A nanobody against a DIX domain

We start with a nanobody modelled against a chordate DIX domain-containing protein.

The target: MITELPHSQSSPTVSSACTKVLYFTDRSLTPFMVNIPKRLGEVTLKDFKAAIDREGNHRYHFKALDPEFGTVKEEVFHDDDAIPGWEGKIVAWVEEDHGEN

The starting nanobody: QVQLQESGGGLVQPGGSLRLSCAASGRIRGENLMSWFRQAPGKEREFVAVALDDGSSTFYADSVQGRFTVSRDDAKNTVYLQMNSLKPEDTAVYYCAIYIVLSRRSSETYWGQGTQVTVSS

Here is the predicted structure of the unmutated complex.
Amino acid sequence: MITELPHSQSSPTVSSACTKVLYFTDRSLTPFMVNIPKRLGEVTLKDFKAAIDREGNHRYHFKALDPEFGTVKEEVFHDDDAIPGWEGKIVAWVEEDHGEN
Amino acid sequence: QVQLQESGGGLVQPGGSLRLSCAASGRIRGENLMSWFRQAPGKEREFVAVALDDGSSTFYADSVQGRFTVSRDDAKNTVYLQMNSLKPEDTAVYYCAIYIVLSRRSSETYWGQGTQVTVSS
């Protein structure tokens, strides 16, 4: 009987890879800043939600550069989706989703 | 404790320029954002621009994008707002603010007293 060997991974080297996040909410005048310890392009909506740690339902829009239309706000819905970057960082709008019925 | 002092406001004609300054004094520990806000008569205070403490990152409200430039001189703990192509709708009291990150869940925000900018047509 052959059993699958567990994959042995070396501990990641001390990585300085971080993505700086600037985000705005509907509850504060000032924007907020947080760092997510992942490279831009690897940050998912799940990672973003965990970093801002806000309860309740929200809608999330992110600043992105579209090759045809220039700067746009892109809504991201699914936790596993990668967050678009803008000039090496994440710029986001976090709005409470009051959900009408 | 951080104290903020704005300067550079005044009266200017449409199409003119002004440069605002805001000097922070006191102890600034940790990552921070230096921002500009404005409040026109009868309106709520609104975001204008922010400069991050990384030496280059900035972000602007849509209404001022391309006309205003925010910058920092970290040696002087000072943030500037260069306002070009001014319009009457830019008339407001302009406020400086600093947001200081103390931990993931703890921060401090300090506000200046404001400086009046008047763009008369």

Nothing here is measured in a lab: structures and outcomes alike are computed predictions. Numbering runs sequentially along each chain rather than following an antibody scheme.

The binder's framework residues Phe37, Arg45 and Trp111 gather around a target loop at Leu29 and Thr30. From CDR2, Phe59 lies on a largely hydrophobic patch of target strands, while CDR1 contacts target Met33 and CDR3 reaches toward target Asp53. Every mutation is in the binder, and each variant is compared with the best so far, the working design.

1. We begin in CDR3 with Tyr99→Ile, replacing a ring that rests on target Phe32. The variant ranks far better and becomes the working design. Ile99 sits against target Thr30 and Pro31, and binder Arg104 gains a backbone hydrogen bond to target Tyr23. The compact, branched side chain probably lets CDR3 settle more closely.

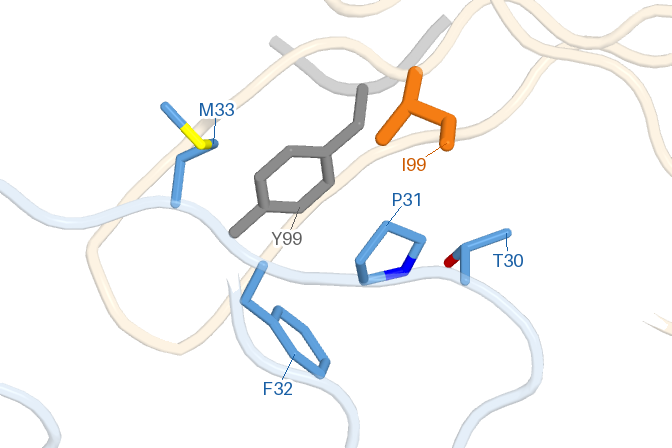
Tyr99→Ile beside target Thr30, Pro31 and Phe32, with the old side chain gray, the new one orange and target residues blue. The close-ups each come from a single predicted structure, whose polar contacts are dashed; some don't hold up in repeat predictions, and the text doesn't count them.

2. Ser107→Gln changes a CDR3 residue that only grazes target Thr30, Pro31 and Phe32. It comes out ahead in the prediction, and we keep it. Glutamine hydrogen-bonds to target Thr30 and the Pro31 backbone while leaning on Phe32, so its amide seems to reach partners that serine cannot.

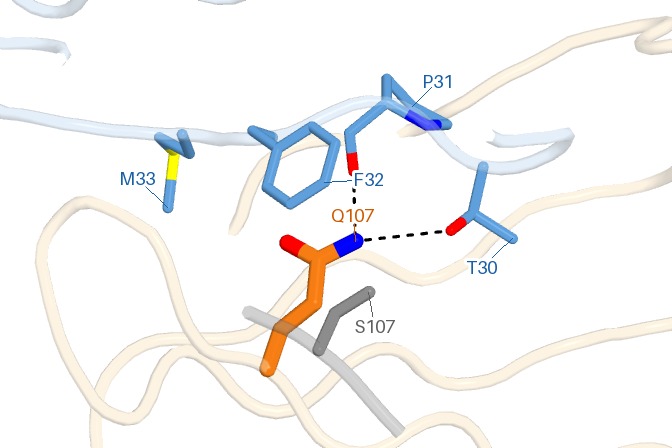
Ser107→Gln with target Thr30, Pro31, Phe32 and Met33.

3. Gln107→Asn shortens the side chain making those bonds. The ranking is about level, so glutamine stays. Asparagine makes the same contacts, suggesting that the amide matters more than its exact reach.

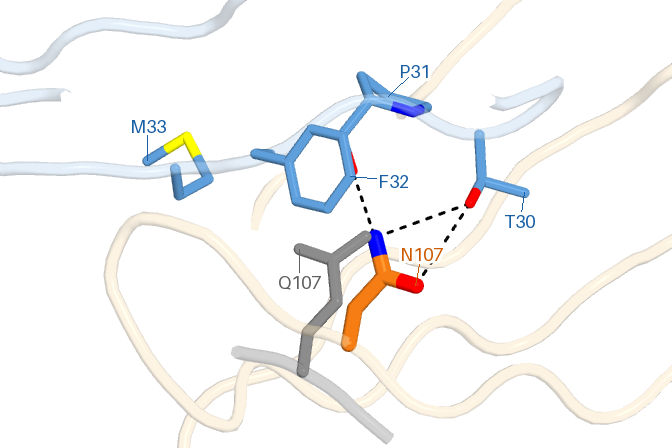
Gln107→Asn next to target Thr30, Pro31 and Phe32.

4. Phe59→Arg alters the CDR2 ring, which now lies on target Leu22, Lys89 and Val91. This variant ranks far worse and is dropped. The prediction offers no reliable placement, so we cannot read new contacts. Plausibly, a positive charge is ill suited to a hydrophobic patch bordered by lysines.

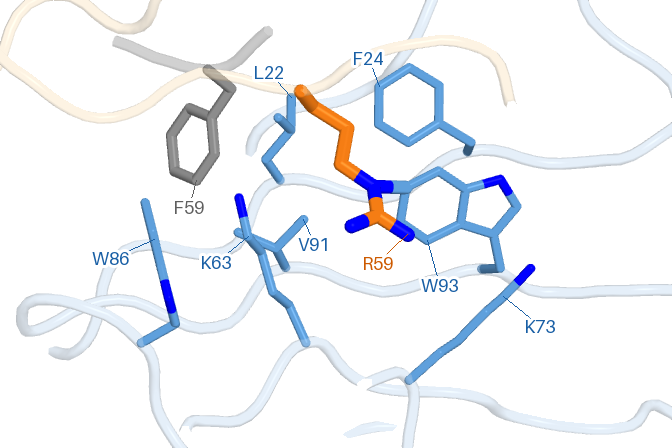
Phe59→Arg with target residues including Leu22, Phe24, Lys63 and Val91.

5. Also in CDR2, Val50→Met enlarges a residue that just brushes target Leu22. It is computed to be unfavorable, and valine remains. Methionine reaches target Leu22 and Pro31, but binder Ile99 loses Pro31, so the longer chain may be displacing a useful neighbor.

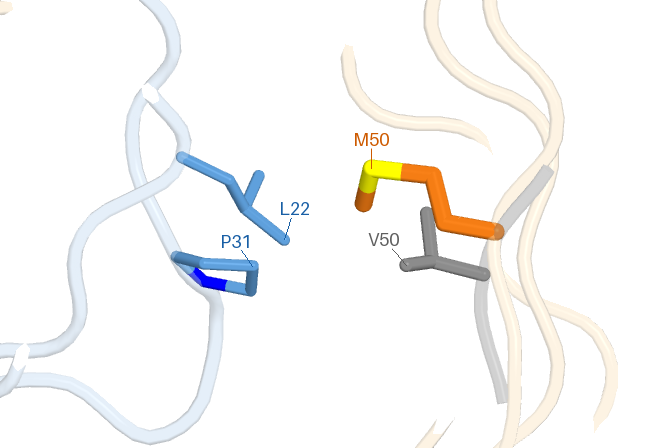
Val50→Met near target Leu22 and Pro31.

6. Next is Arg104→Pro in CDR3. The arginine forms a salt bridge with target Asp53, a hydrogen bond to the target Ala50 backbone, and a bond from its own backbone to target Tyr23. The variant ranks better and is carried forward. Proline keeps the Tyr23 bond and contacts target Val34. Its ring may steady the loop enough to outweigh the lost salt bridge.

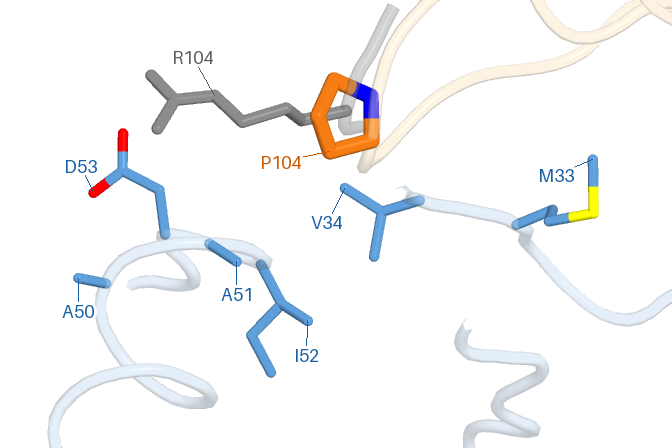
Arg104→Pro with target Val34, Ala50, Ile52 and Asp53.

7. Leu33→Ala/Phe59→Trp changes CDR1 and CDR2 together. The leucine touches target Met33, and the phenylalanine covers target Leu22, Phe24, Lys63 and Val91. The pair comes out behind in the prediction, and neither is kept. Alanine still touches target Met33, while tryptophan holds Leu22 and Val91 but trades Phe24 and Lys63 for Lys89. Either mutation could be responsible.

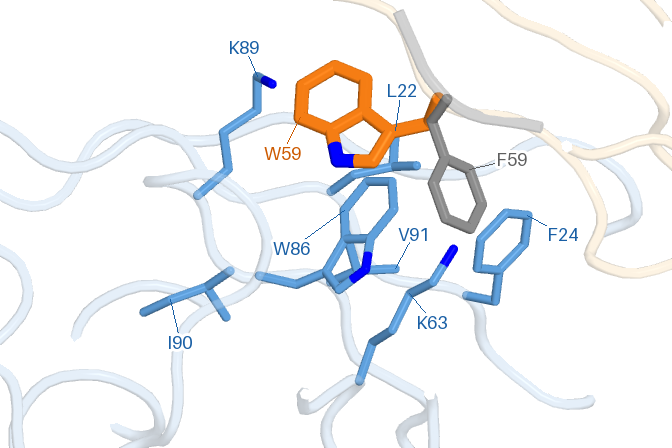
Phe59→Trp among target Leu22, Phe24, Lys63, Lys89 and Val91.

8. Gln107→Phe puts a ring where the amide bonds to target Thr30 and Pro31 and leans on Phe32. It is computed to be strongly unfavorable, so we discard it. The contact with target Phe32 survives, but the hydrogen bonds vanish. Taken with serine and asparagine, this points to a position that needs well-placed polar groups.

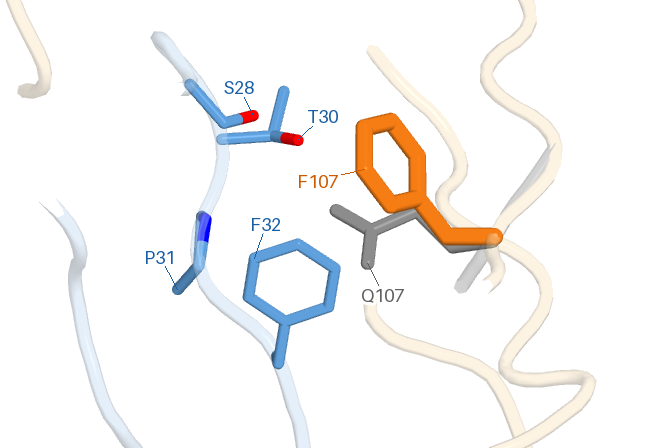
Gln107→Phe beside target Ser28, Thr30, Pro31 and Phe32.

9. Arg105→Gln removes a CDR3 charge. The arginine lies along target Ile52, Asp53 and Arg54, hydrogen-bonding to the Asp53 backbone. The ranking hardly moves, and the working design stands. Glutamine touches target Ile52 and bonds to its backbone, so the charge appears dispensable.

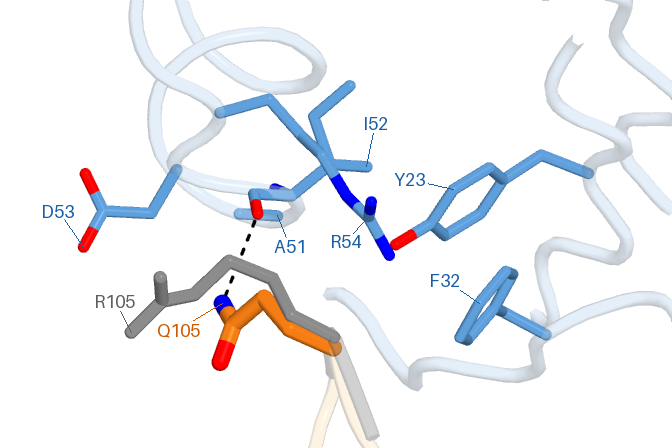
Arg105→Gln with target Ile52, Asp53 and Arg54.

10. Leu33→Tyr enlarges the CDR1 residue resting on target Met33. The variant ranks far worse and is set aside. Tyrosine still meets target Met33, but binder Glu31 loses that contact, and binder Phe59 leaves target Phe24 and Lys63. The bulky ring may shift the surrounding interface.

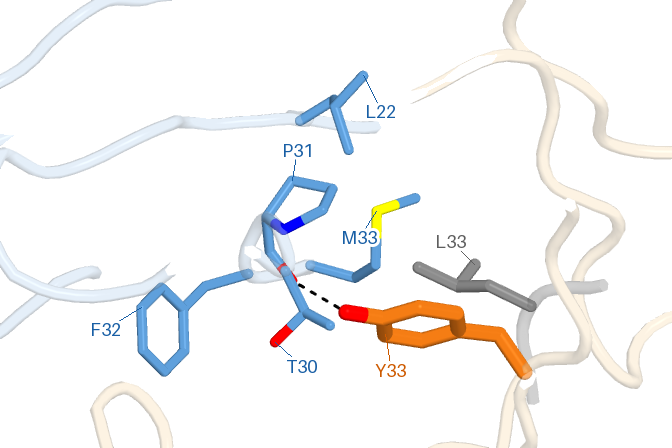
Leu33→Tyr near target Pro31, Phe32 and Met33.

11. With Arg105→Ser, the long side chain beside target Ile52, Asp53 and Arg54 becomes a short one. The effect is computed to be roughly neutral, so arginine stays. Serine makes only a backbone hydrogen bond to target Arg54, while binder Pro104 picks up target Ile52. Length does not seem essential here either.

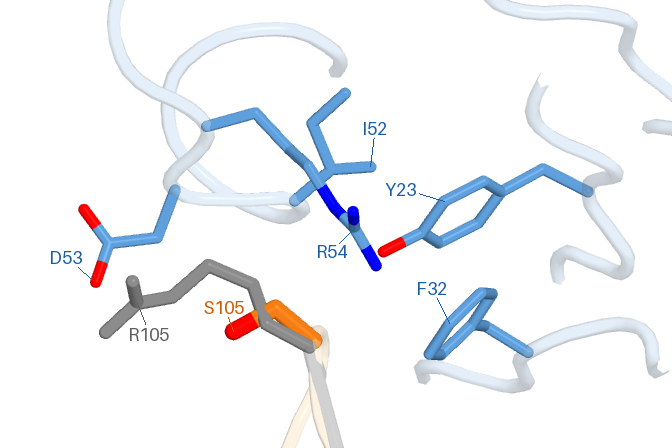
Arg105→Ser alongside target Ile52, Asp53 and Arg54.

12. Val101→Gly removes a CDR3 side chain that lightly touches target Met33. It comes out far behind in the prediction, and we retain valine. Glycine has no stable contact, and binder Pro104 loses its bond to target Tyr23. Valine probably helps shape a loop that glycine leaves too flexible.

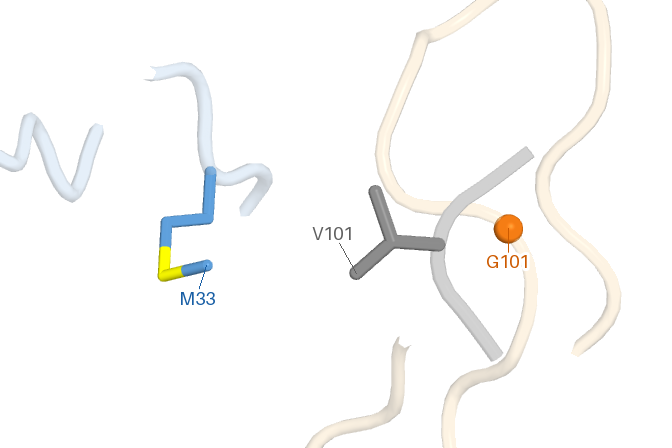
Val101→Gly with target Met33.

13. Val50→Gly/Leu52→Tyr pairs two CDR2 mutations, where valine skims target Leu22 and leucine rests on target Met33. The variant ranks about the same and is not adopted. Glycine makes no lasting contact, and tyrosine spans target Lys20 and Met33, while binder Phe59 exchanges target Phe24 and Lys63 for Lys89. Gains and losses may cancel, but we cannot separate the two mutations.

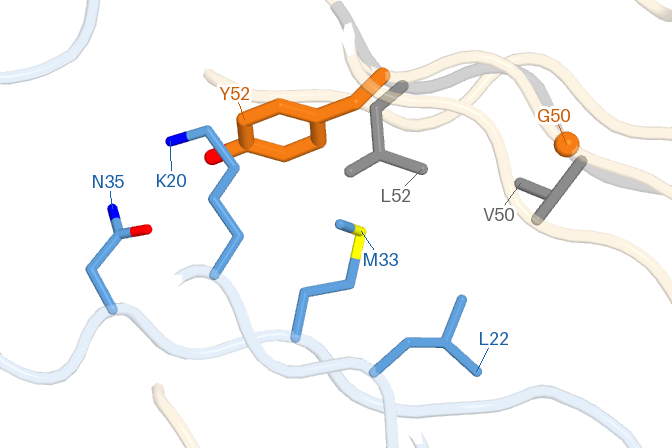
Val50→Gly/Leu52→Tyr with target Lys20, Leu22, Met33 and Asn35.

14. Ser103→Arg replaces a CDR3 residue in faint contact with target Met33. It ranks worse, so serine remains. Arginine finds no steady partner, and neighboring Pro104 loses target Tyr23 and Val34. The cost is likely indirect, through a change in how the loop sits.

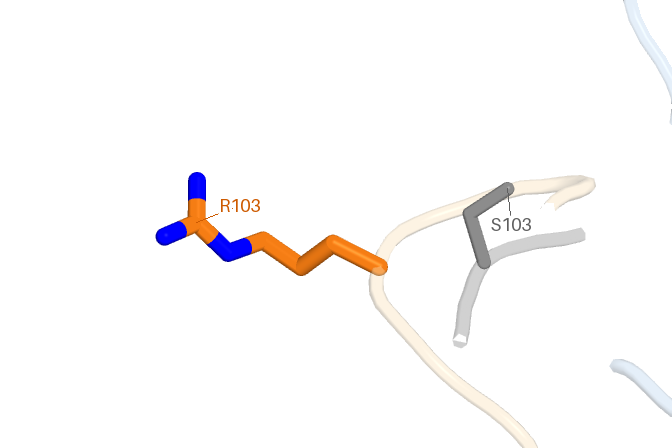
Ser103→Arg, with no target residue near enough to be drawn.

15. Now we have Asp54→Ser/Arg105→Met. The CDR2 aspartate touches target Lys20, and the CDR3 arginine runs along target Ile52, Asp53 and Arg54. The pair is computed to be favorable and enters the working design. Serine has no steady contact, but the binder's own Asp53 gains a salt bridge to target Lys20, and binder Phe59 reaches target Trp86. Methionine covers the same residues as arginine, with a backbone hydrogen bond to target Arg54. The tolerance at position 105 hints that the CDR2 change contributes, though neither mutation is isolated.

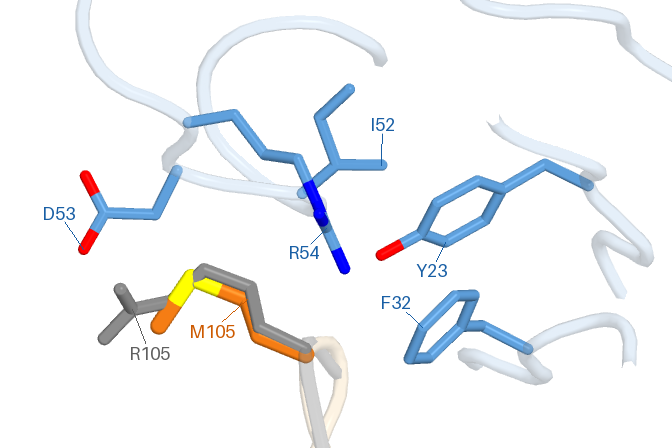
Arg105→Met with target Phe32, Ile52, Asp53 and Arg54.

16. Met105→Thr shortens the side chain covering target Ile52, Asp53 and Arg54. The prediction is essentially unchanged, and methionine stays. Threonine touches only target Arg54, again suggesting that little depends on this side chain.

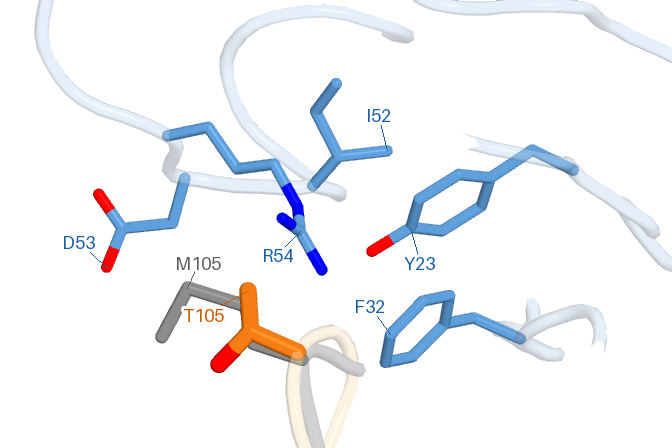
Met105→Thr near target Ile52, Asp53 and Arg54.

The best design overall is variant 15, carrying Asp54→Ser/Tyr99→Ile/Arg104→Pro/Arg105→Met/Ser107→Gln. It ranks far better than the start, and its interface is predicted with confidence.

Its sequence: QVQLQESGGGLVQPGGSLRLSCAASGRIRGENLMSWFRQAPGKEREFVAVALDSGSSTFYADSVQGRFTVSRDDAKNTVYLQMNSLKPEDTAVYYCAIIIVLSPMSQETYWGQGTQVTVSS

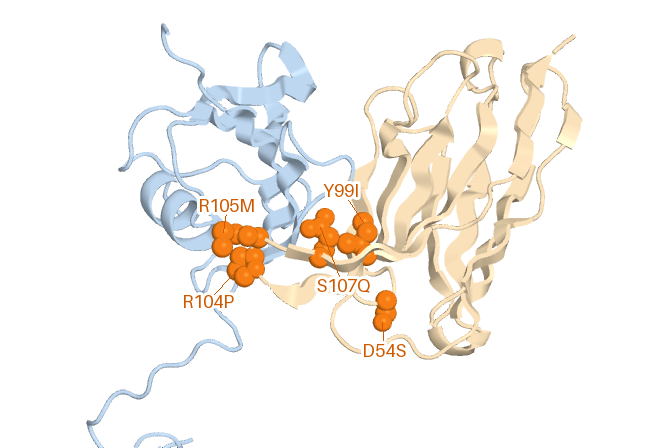
The whole final complex, with the target pale blue, the binder pale orange and the side chains that differ from the start as orange spheres.

So what does this target want? Along its stretch from Thr30 to Phe32, the predictions favor a compact hydrophobic residue at binder position 99 and an amide, glutamine or asparagine, at 107. Aromatic rings fare much worse at both. They also favor Phe59 on the target patch around Leu22, Phe24 and Val91, Leu33 against target Met33, and a CDR3 with Val101, Ser103 and Pro104. The framework contacts with target Leu29 and Thr30 persist, and binder Glu31 and Asp53 pair with target Lys20, though these residues go untested. Binder position 105 accepts varied side chains.

The predictions argue against arginine at binder positions 59 and 103, tyrosine at 33, methionine at 50 and glycine at 101. On this surface, they favor a close fit and a well-supported CDR3 over added bulk or charge.